The target is a WG repeat-containing protein from an unclassified Campylobacter, possibly a single domain of it.

Target sequence: MGLIAFKENRKIGFKNEKGDIVISCKYDEIWDNNKESMIKVMANNKFGFVDKKNEFSIPCQYDDVGIFSCDMVSVCKNQKWGVIDKKGKKIVDFIYDFIEYFSEDLAPVCINDKWHYINKSGKEVIKHDFDFAGHFNNGIAEVKKDGKKYFIDKNGLVVNHV

Starting nanobody binder, numbered sequentially along the chain: QVQLQESGGGLVQAGGSLRLSCAASGTISSFHGVGWYRQAPGKERELVAGIGGGDRTNYADSVKGRFTISRDNAKNTVYLQMNSLKPEDTAVYYCAVSFSLYPTYESYYDYWGQGTQVTVSS

Backbone model:
């Protein structure tokens, strides 16, 4: 059963397909990508999420949030980023300067202007500190280290880019 | 589908100010990185200002202290306040958006606006 957004008094809430109110109008803005299961919501400049199937909701408590990908999302409190799952369970503490979205089960992360990768368990993988780390696509990612750009595979091995 | 519309460009005398706006519309209207780029005739397009996750900002050295990027999430709008304008600021200004939190390269921007002309007379 899906959720349908509705607006009253310039606030947004959600009804089920039968017309029953599931979430009262309390959001200032929503971002509904019809292709995604999670709706980004905002109240009082704090961000949260609503599950389209109404299985879970993540209260508006974060200063900023990333994009759900691979069932994970980065979330920001006090200029530090952590990771939560769809249930709102914290997987990574708020210790990173940035956590990019997960792609192919890895996410680029930054602390003190150095980049590396974490997996969906929050574990550091690929034991290099890069000047820049890109998203994995088709098993390779663009990285920069010591002023040189090159490509790596998911094991951190340098690959020829075609 | 995302569409971006810049506004606020125009002609201004050196030393003056302009405020550019970039409004996002469409079914995908939430992005993390927003950049303002500019392109003067005969020159490569360059990043002017960016705003990313946690409202962290970055600026080209040539505009630091004069330009300020900001955003209003409730309006899906990003602003570029341009003060103390110089003739060398004359360019077409583009807004662009990215799913990346701090896209530093032009190729990481996913959607681009049509551009708005800024002309600074001496």
């Amino acid at each position: 059963m899906g959720l349908i957004a509705f607006k009253e008094n310039r606030k947004i809430g959600f009804k089920n397909e039968k017309g029953d109110i599931v979430i009262s109008c309390k959001y200032d803005e929503i971002w509904d990508n019809n292709k995604e299961s999670m709706i980004k919501v905002m109240a009082n400049n704090k961000f949260g999420f609503v599950d389209k199937k109404n299985e879970f909701s993540i209260p508006c408590q974060y200063d900023d949030v990333g994009i759900f990908s691979c069932d994970m999302v980065s979330v920001c409190k006090n200029q530090k980023w952590g990771v939560i799952d769809k249930k709102g369970k914290k997987i990574v503490d708020f210790i990173y300067d940035f956590i990019e979205y997960f792609s192919e089960d890895l996410a680029p992360v930054c602390i003190n202007d150095k980049w590396h990768y974490i997996n969906k368990s929050g574990k550091e993988v690929i034991k290099h500190d890069f000047d820049f780390a890109g998203h994995f696509n088709n098993g390779i990612a663009e990285v920069k280290k010591d002023g040189k750009k090159y490509f790596i595979d998911k094991n951190g091995l340098v690959v020829n880019h075609v | 589908q995302v569409q971006l519309q810049e506004s606020g460009g125009g002609l201004v005398q050196a030393g003056g100010s302009l405020r550019l706006s970039c409004a996002a519309s469409g079914t995908i209207s939430s992005f993390h990185g927003v950049g303002w780029y500019r392109q003067a005739p005969g020159k490569e397009r360059e990043l002017v200002a960016g705003i990313g996750g946690g409202d962290r900002t970055n600026y080209a050295d040539s505009v630091k202290g004069r330009f300020t990027i900001s955003r209003d999430n409730a309006k899906n709008t990003v602003y570029l306040q341009m003060n103390s304008l110089k003739p060398e600021d004359t360019a077409v200004y583009y807004c662009a958006v990215s799913f990346s939190l701090y896209p530093t390269y032009e190729s990481y921007y996913d959607y681009w606006g049509q551009g708005t002309q800024v002309t600074v007379s001496s």

All structures and binding outcomes here are computer predictions, not measurements.

## Candidate 1: L101G

The binder's L101, in CDR3, packs against target W81 and E100, and its backbone hydrogen-bonds to E100. How does L101G compare with the starting design?

Prediction: It probably underperforms by a wide margin. No reliable binding pose emerges. Glycine keeps the backbone groups but removes the side chain and loosens the loop, so the position likely needs hydrophobic bulk against W81.

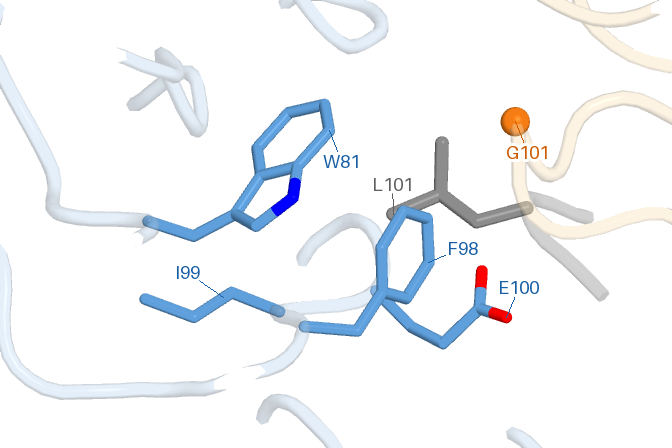
L101G near target W81, F98 and E100, with the old side chain in gray, the new in orange and target residues in blue. The close-ups each come from a single predicted structure, whose polar contacts are dashed; the text goes by what most predictions agree on, which may be fewer bonds.

## Candidate 2: G53H and S100K

The binder's G53, in CDR2, grazes target D64, W81 and F98, while its S100, in CDR3, hydrogen-bonds to target E100. G53H with S100K: keep or toss?

Prediction: Toss; binding becomes far worse. The model cannot place this binder with confidence. Lysine beside a glutamate sounds attractive, but both mutations put large side chains where small ones sat, and either could crowd the interface.

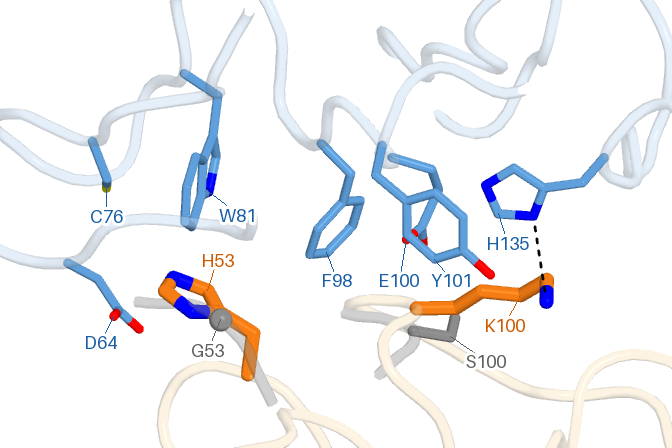
G53H and S100K near target D64, W81, F98 and E100.

## Candidate 3: Y108E

Y108, in the binder's CDR3, rests against target F132. Does Y108E undermine what the starting design does well?

Prediction: Yes, it weakens binding. The pose becomes uncertain. Glutamate is probably a poor partner for a phenylalanine ring, and its charge may be unwelcome near target E142.

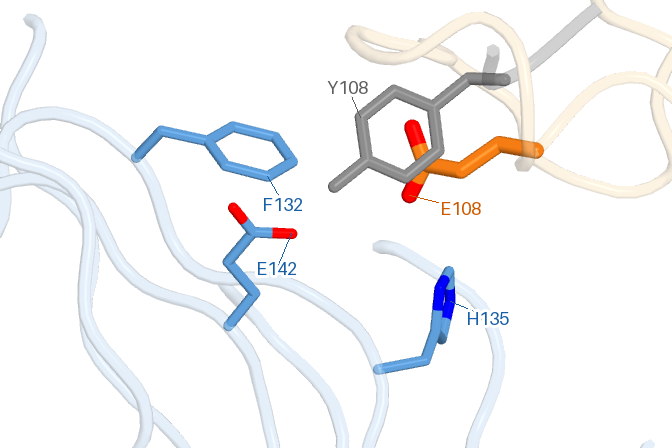
Y108E with target F132, H135 and E142.

## Candidate 4: T27N, I28N and Y102F

In the binder's CDR1, T27 brushes target D32 and N33, and I28 brushes N33. Its Y102, in CDR3, packs against target F98. Are T27N, I28N and Y102F tolerated without loss of affinity?

Prediction: Yes, and affinity even improves greatly. Both asparagines make only glancing contacts. F102 packs against target W81, F98 and E100 and adds a backbone hydrogen bond to E100, while binder L101 trades its packing on E100 for target G66. Losing the hydroxyl may let the ring settle deeper among the aromatics, though no mutation is tested alone. All three carry forward into the working design.

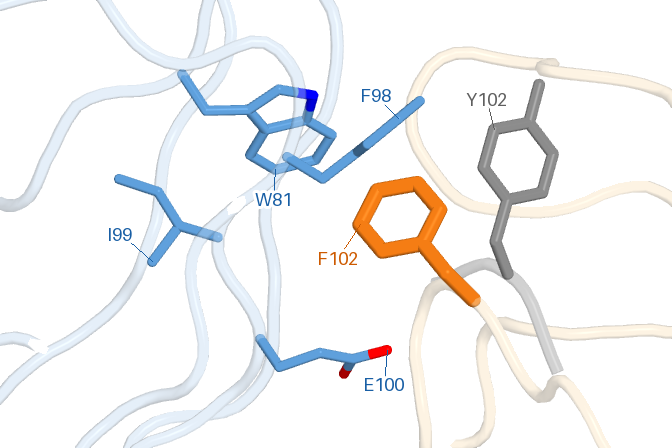
Y102F among target W81, F98, I99 and E100.

## Candidate 5: G54R and L101F

The binder's G54, in CDR2, makes a backbone hydrogen bond to target D64. Its L101 packs against target G66 and W81, with its backbone bonded to E100. Would the G54R, L101F variant be preferred over the working design?

Prediction: Yes, it binds better. R54 forms a salt bridge with target D97, packs along D97 and F98, and hydrogen-bonds to the Q79 backbone, although it lies near the like-charged K80. F101 packs against target W81, F98 and E100 and keeps the backbone bond.

The pose also shifts. Binder R56 gains a salt bridge to target D113, while framework R71 loses its bridge to D64. Binder H32 now hydrogen-bonds to D64 and stops packing on G66 and I67. Charge pairing and aromatic packing plausibly both help, and both mutations join the working design.

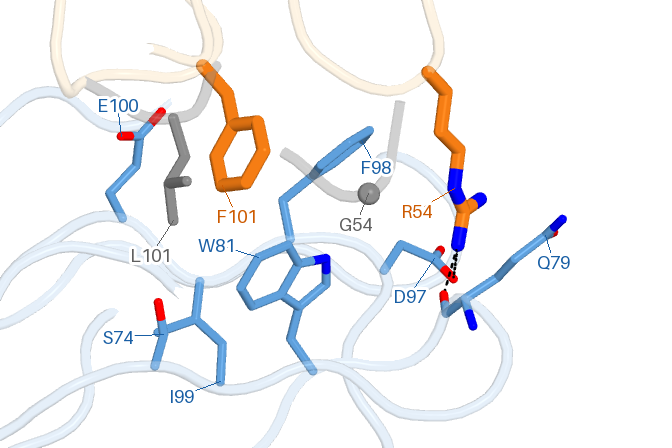
G54R and L101F with target Q79, W81, D97, F98 and E100.

## Candidate 6: H32Y and F101I

The binder's H32, in CDR1, hydrogen-bonds to target D64 and the V65 backbone. Its F101 lies against target W81, F98 and E100. How do H32Y and F101I compare with the working design?

Prediction: The pair probably falls far short. Y32 preserves the hydrogen bonds and adds packing on D64. I101 retains F98 and E100 but loses W81, and binder R54 stops packing on target D97. The missing tryptophan contact is a likely cause, though the tyrosine cannot be cleared.

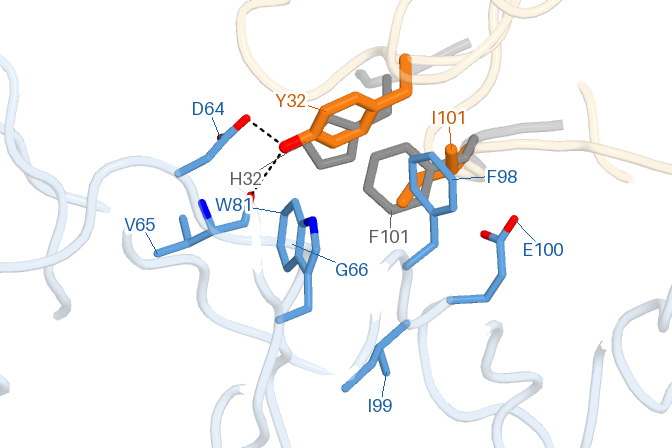
H32Y and F101I with target D64, V65, W81, F98 and E100.

## Candidate 7: N27A, R54T and Y105I

The binder's N27 now packs against target N33, and its R54 engages Q79, D97 and F98. Its Y105, in CDR3, packs against and hydrogen-bonds to target E142. N27A, R54T and Y105I: keep or toss?

Prediction: Toss; binding worsens sharply. No dependable pose is found. Threonine cannot form arginine's salt bridge, and isoleucine cannot form tyrosine's side-chain hydrogen bond. The damage may be shared among the three mutations.

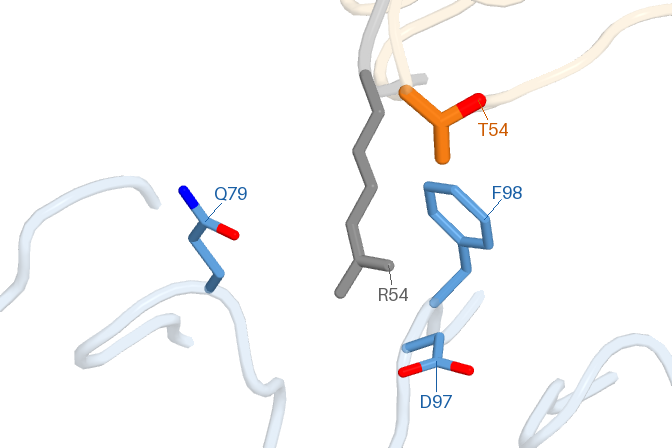
R54T near target Q79, D97 and F98, with the variant laid onto the earlier design's pose.

## Candidate 8: R54T and F102L

Binder R54 pairs with target D97. Binder F102, in the current pose, sits against target F98, W115 and F132, with its backbone bonded to E100. Do R54T and F102L undermine the working design?

Prediction: Yes, they undermine binding severely. The binder has no clear placement. One mutation removes a charge pair and the other takes a flat ring out of an aromatic cluster, so either could be responsible.

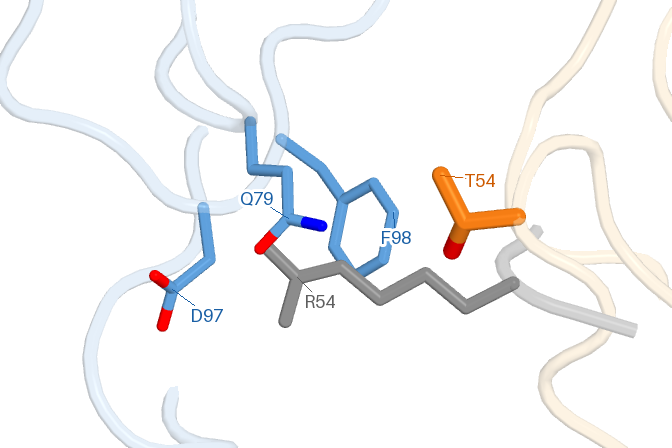
R54T beside target Q79, D97 and F98.

## Candidate 9: F99M and F101N

In CDR3, the binder's F99 packs against target I67 and Y101, and its F101 against target W81, F98 and E100. Are F99M and F101N tolerated without loss of affinity?

Prediction: No, much affinity is lost. The model settles on no convincing pose. Flexible methionine and small, polar asparagine probably cover these largely hydrophobic surfaces less well than the rings do, though their effects cannot be separated.

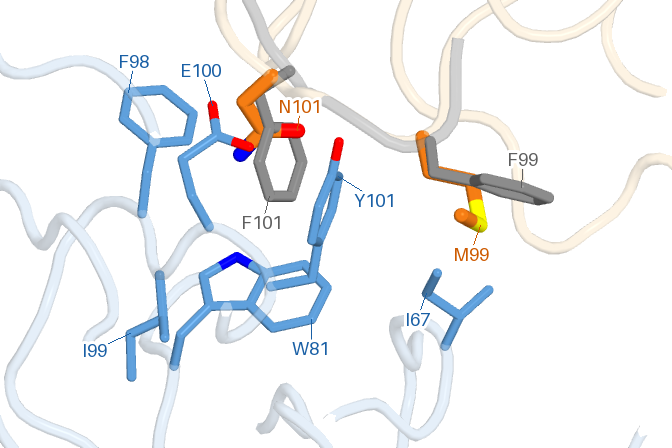
F99M and F101N near target I67, W81, F98 and Y101, with the variant laid onto the earlier design's pose.

## Candidate 10: G53E, F99L and F101M

Binder G53 makes only slight contact with target F98. Binder F99 covers target I67 and Y101, and binder F101 covers W81, F98 and E100. Would a variant with G53E, F99L and F101M be preferred?

Prediction: No, the working design binds far better. The variant's pose is unresolved. Leucine and methionine keep the loop hydrophobic but may fit it less well to the target, and glutamate adds bulk and charge where there may be little room.

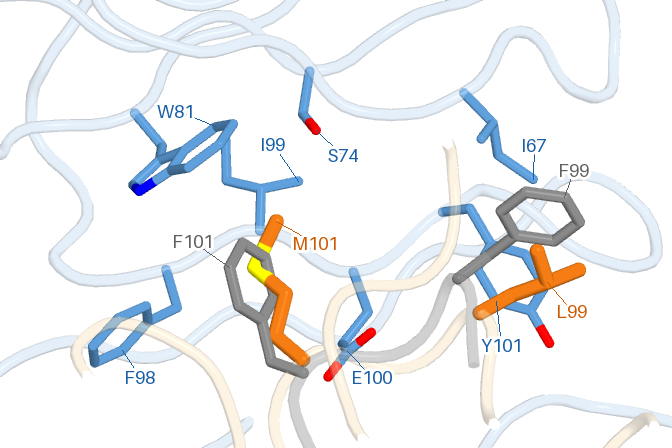
F99L and F101M with target I67, W81, F98 and Y101.

## Candidate 11: F101I

Binder F101 packs against target W81, F98 and E100, with a backbone bond to E100. How does F101I on its own compare with the working design?

Prediction: It probably does far worse. No trustworthy pose is found, and this mutation could by itself account for the drop in candidate 6. Leucine served here in earlier designs, so a ring is not essential for a pose. Isoleucine branches next to the backbone and may simply be the wrong shape to reach W81.

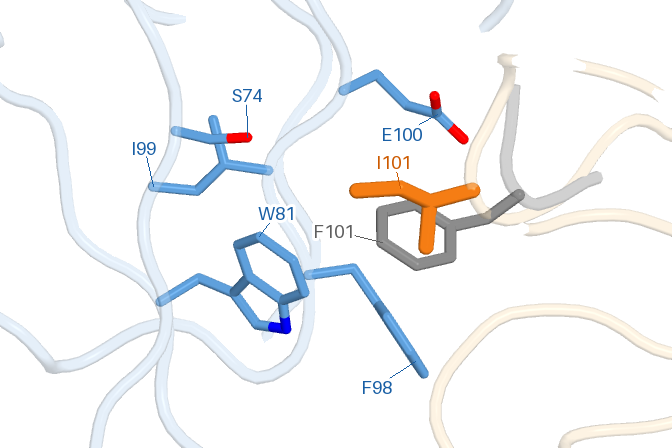
F101I near target W81, F98 and E100.

## Candidate 12: N28W and Y105F

Binder N28 just grazes target W31, while binder Y105 packs against and hydrogen-bonds to target E142. N28W with Y105F: keep or toss?

Prediction: Either; binding is about the same. W28 still only grazes W31. F105 gives up the hydrogen bond but packs against target E142 and F151, perhaps an even trade. The working design stays unchanged.

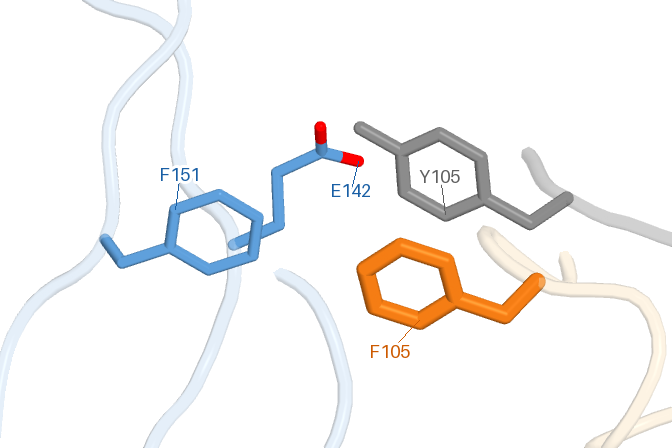
Y105F beside target E142 and F151.

## Candidate 13: S100R, F101W and F102Y

Binder S100 hydrogen-bonds to target E100, as do the backbones of binder F101 and F102. Their rings lie among target W81, F98, W115 and F132. Do S100R, F101W and F102Y undermine this arrangement?

Prediction: Yes, binding suffers greatly. The model finds no secure pose. All three side chains grow, which may overfill a closely fitted stretch. As in candidate 2, a variant offering E100 a long, positive partner fares poorly, though again other mutations accompany it.

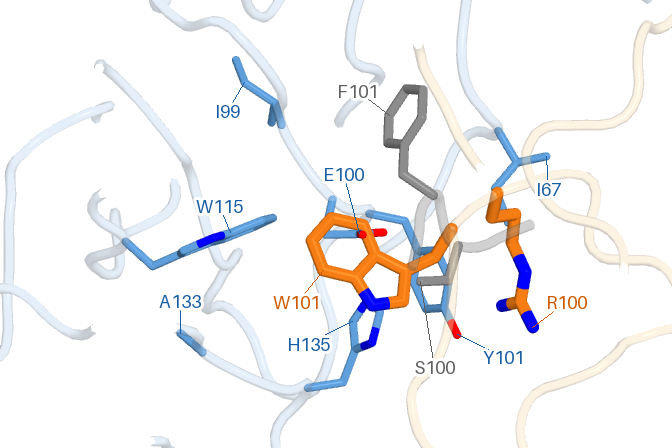
S100R and F101W near target E100, Y101 and W115, with the variant laid onto the earlier design's pose.

## Candidate 14: T104L

T104, in the binder's CDR3, packs against target F132. Is T104L tolerated without loss of affinity?

Prediction: Yes, and affinity improves. L104 keeps F132 and extends to target E142, while binder H32 gains packing on target W81. A longer, nonpolar side chain likely covers the phenylalanine better than threonine does. T104L joins the working design.

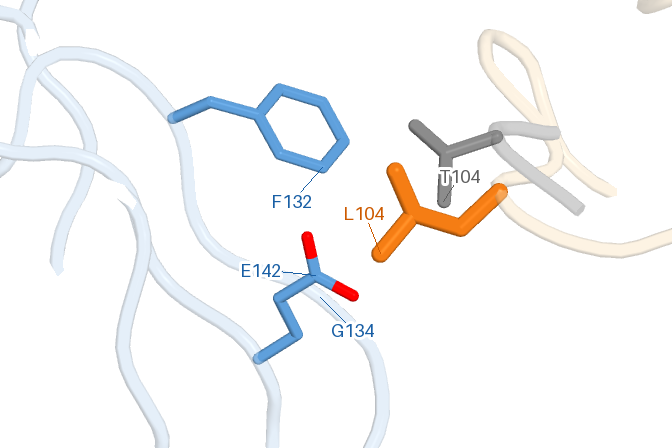
T104L with target F132, G134 and E142.

## Candidate 15: S29V

The binder's S29, in CDR1, hydrogen-bonds to target K40 and packs against F47. Would S29V be preferred over the working design?

Prediction: No; neither binds clearly better. V29 gives up those contacts and packs against target W31 instead, so hydrophobic contact may offset the lost bond. The working design keeps serine.

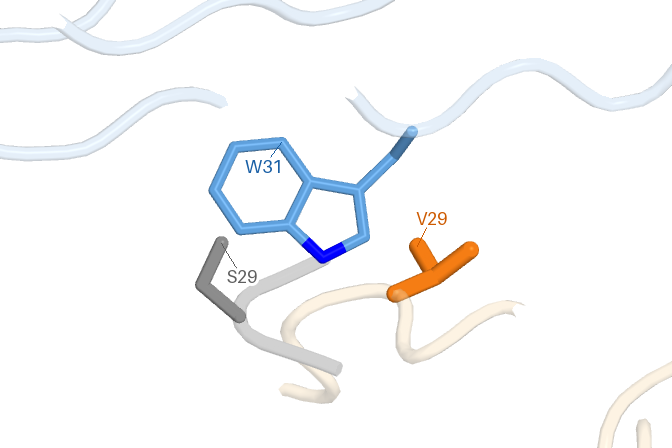
S29V beside target W31, with the old binder laid onto the new pose.

## Candidate 16: G26S, R54G and Y105W

Binder G26, in CDR1, has no lasting target contact. Binder R54 engages target Q79, D97 and F98, and binder Y105 hydrogen-bonds to target E142. How do G26S, R54G and Y105W compare with the working design?

Prediction: They probably underperform it badly. S26 brushes target E29 and W31, and W105 keeps a hydrogen bond to E142 while packing against it. G54 loses the salt bridge and the Q79 bond, and only skims F98. Removing arginine is the likeliest cause, although it is not isolated.

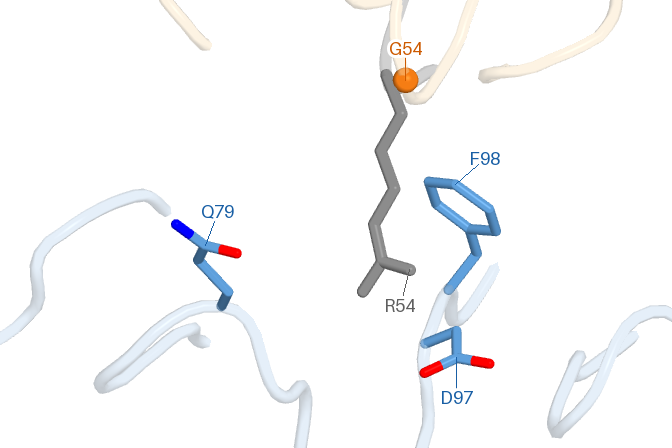
R54G near target Q79, D97 and F98.

## The best design

Candidate 14 is the best overall, with a confidently modelled interface and predicted binding far better than the start. It carries T27N, I28N, G54R, L101F, Y102F and T104L.

Final sequence: QVQLQESGGGLVQAGGSLRLSCAASGNNSSFHGVGWYRQAPGKERELVAGIGGRDRTNYADSVKGRFTISRDNAKNTVYLQMNSLKPEDTAVYYCAVSFSFFPLYESYYDYWGQGTQVTVSS

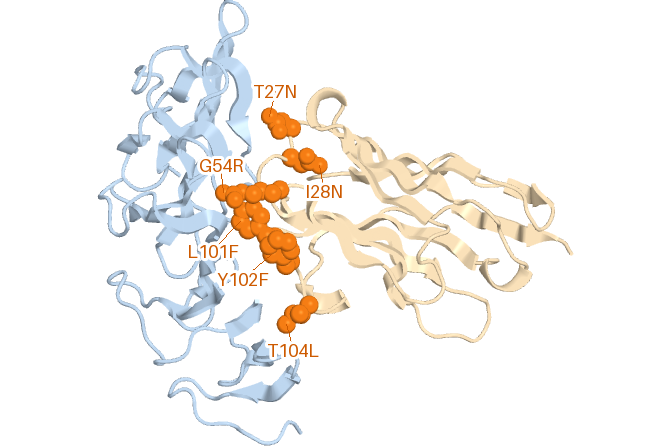
The whole final complex, with the target in pale blue, the binder in pale orange and the side chains that differ from the start as orange spheres.

## What this target wants

The predictions favor a CDR3 that lays hydrophobic side chains across the target's aromatic strand residues. Binder F101 meets target W81 and F98, binder F102 meets F98, W115 and F132, and binder L104 extends the cover over F132. Binder F99 rests on the target's loop residues I67 and Y101. Target E100 holds this stretch through hydrogen bonds to binder S100 and the backbone at 101 and 102.

Around that core, the predictions favor partners for the target's acidic residues: binder R54 for D97, R56 for D113 and H32 for D64. The edges look more forgiving. Binder position 29 accepts serine or valine, and tryptophan at 28 with phenylalanine at 105 makes little difference.

The clearest things to avoid in the binder, each modelled alone, are glycine or isoleucine at 101 and glutamate at 108. Evidence from combined mutations also argues against enlarging G53 or S100, removing R54, or replacing the phenylalanines at 99 and 102.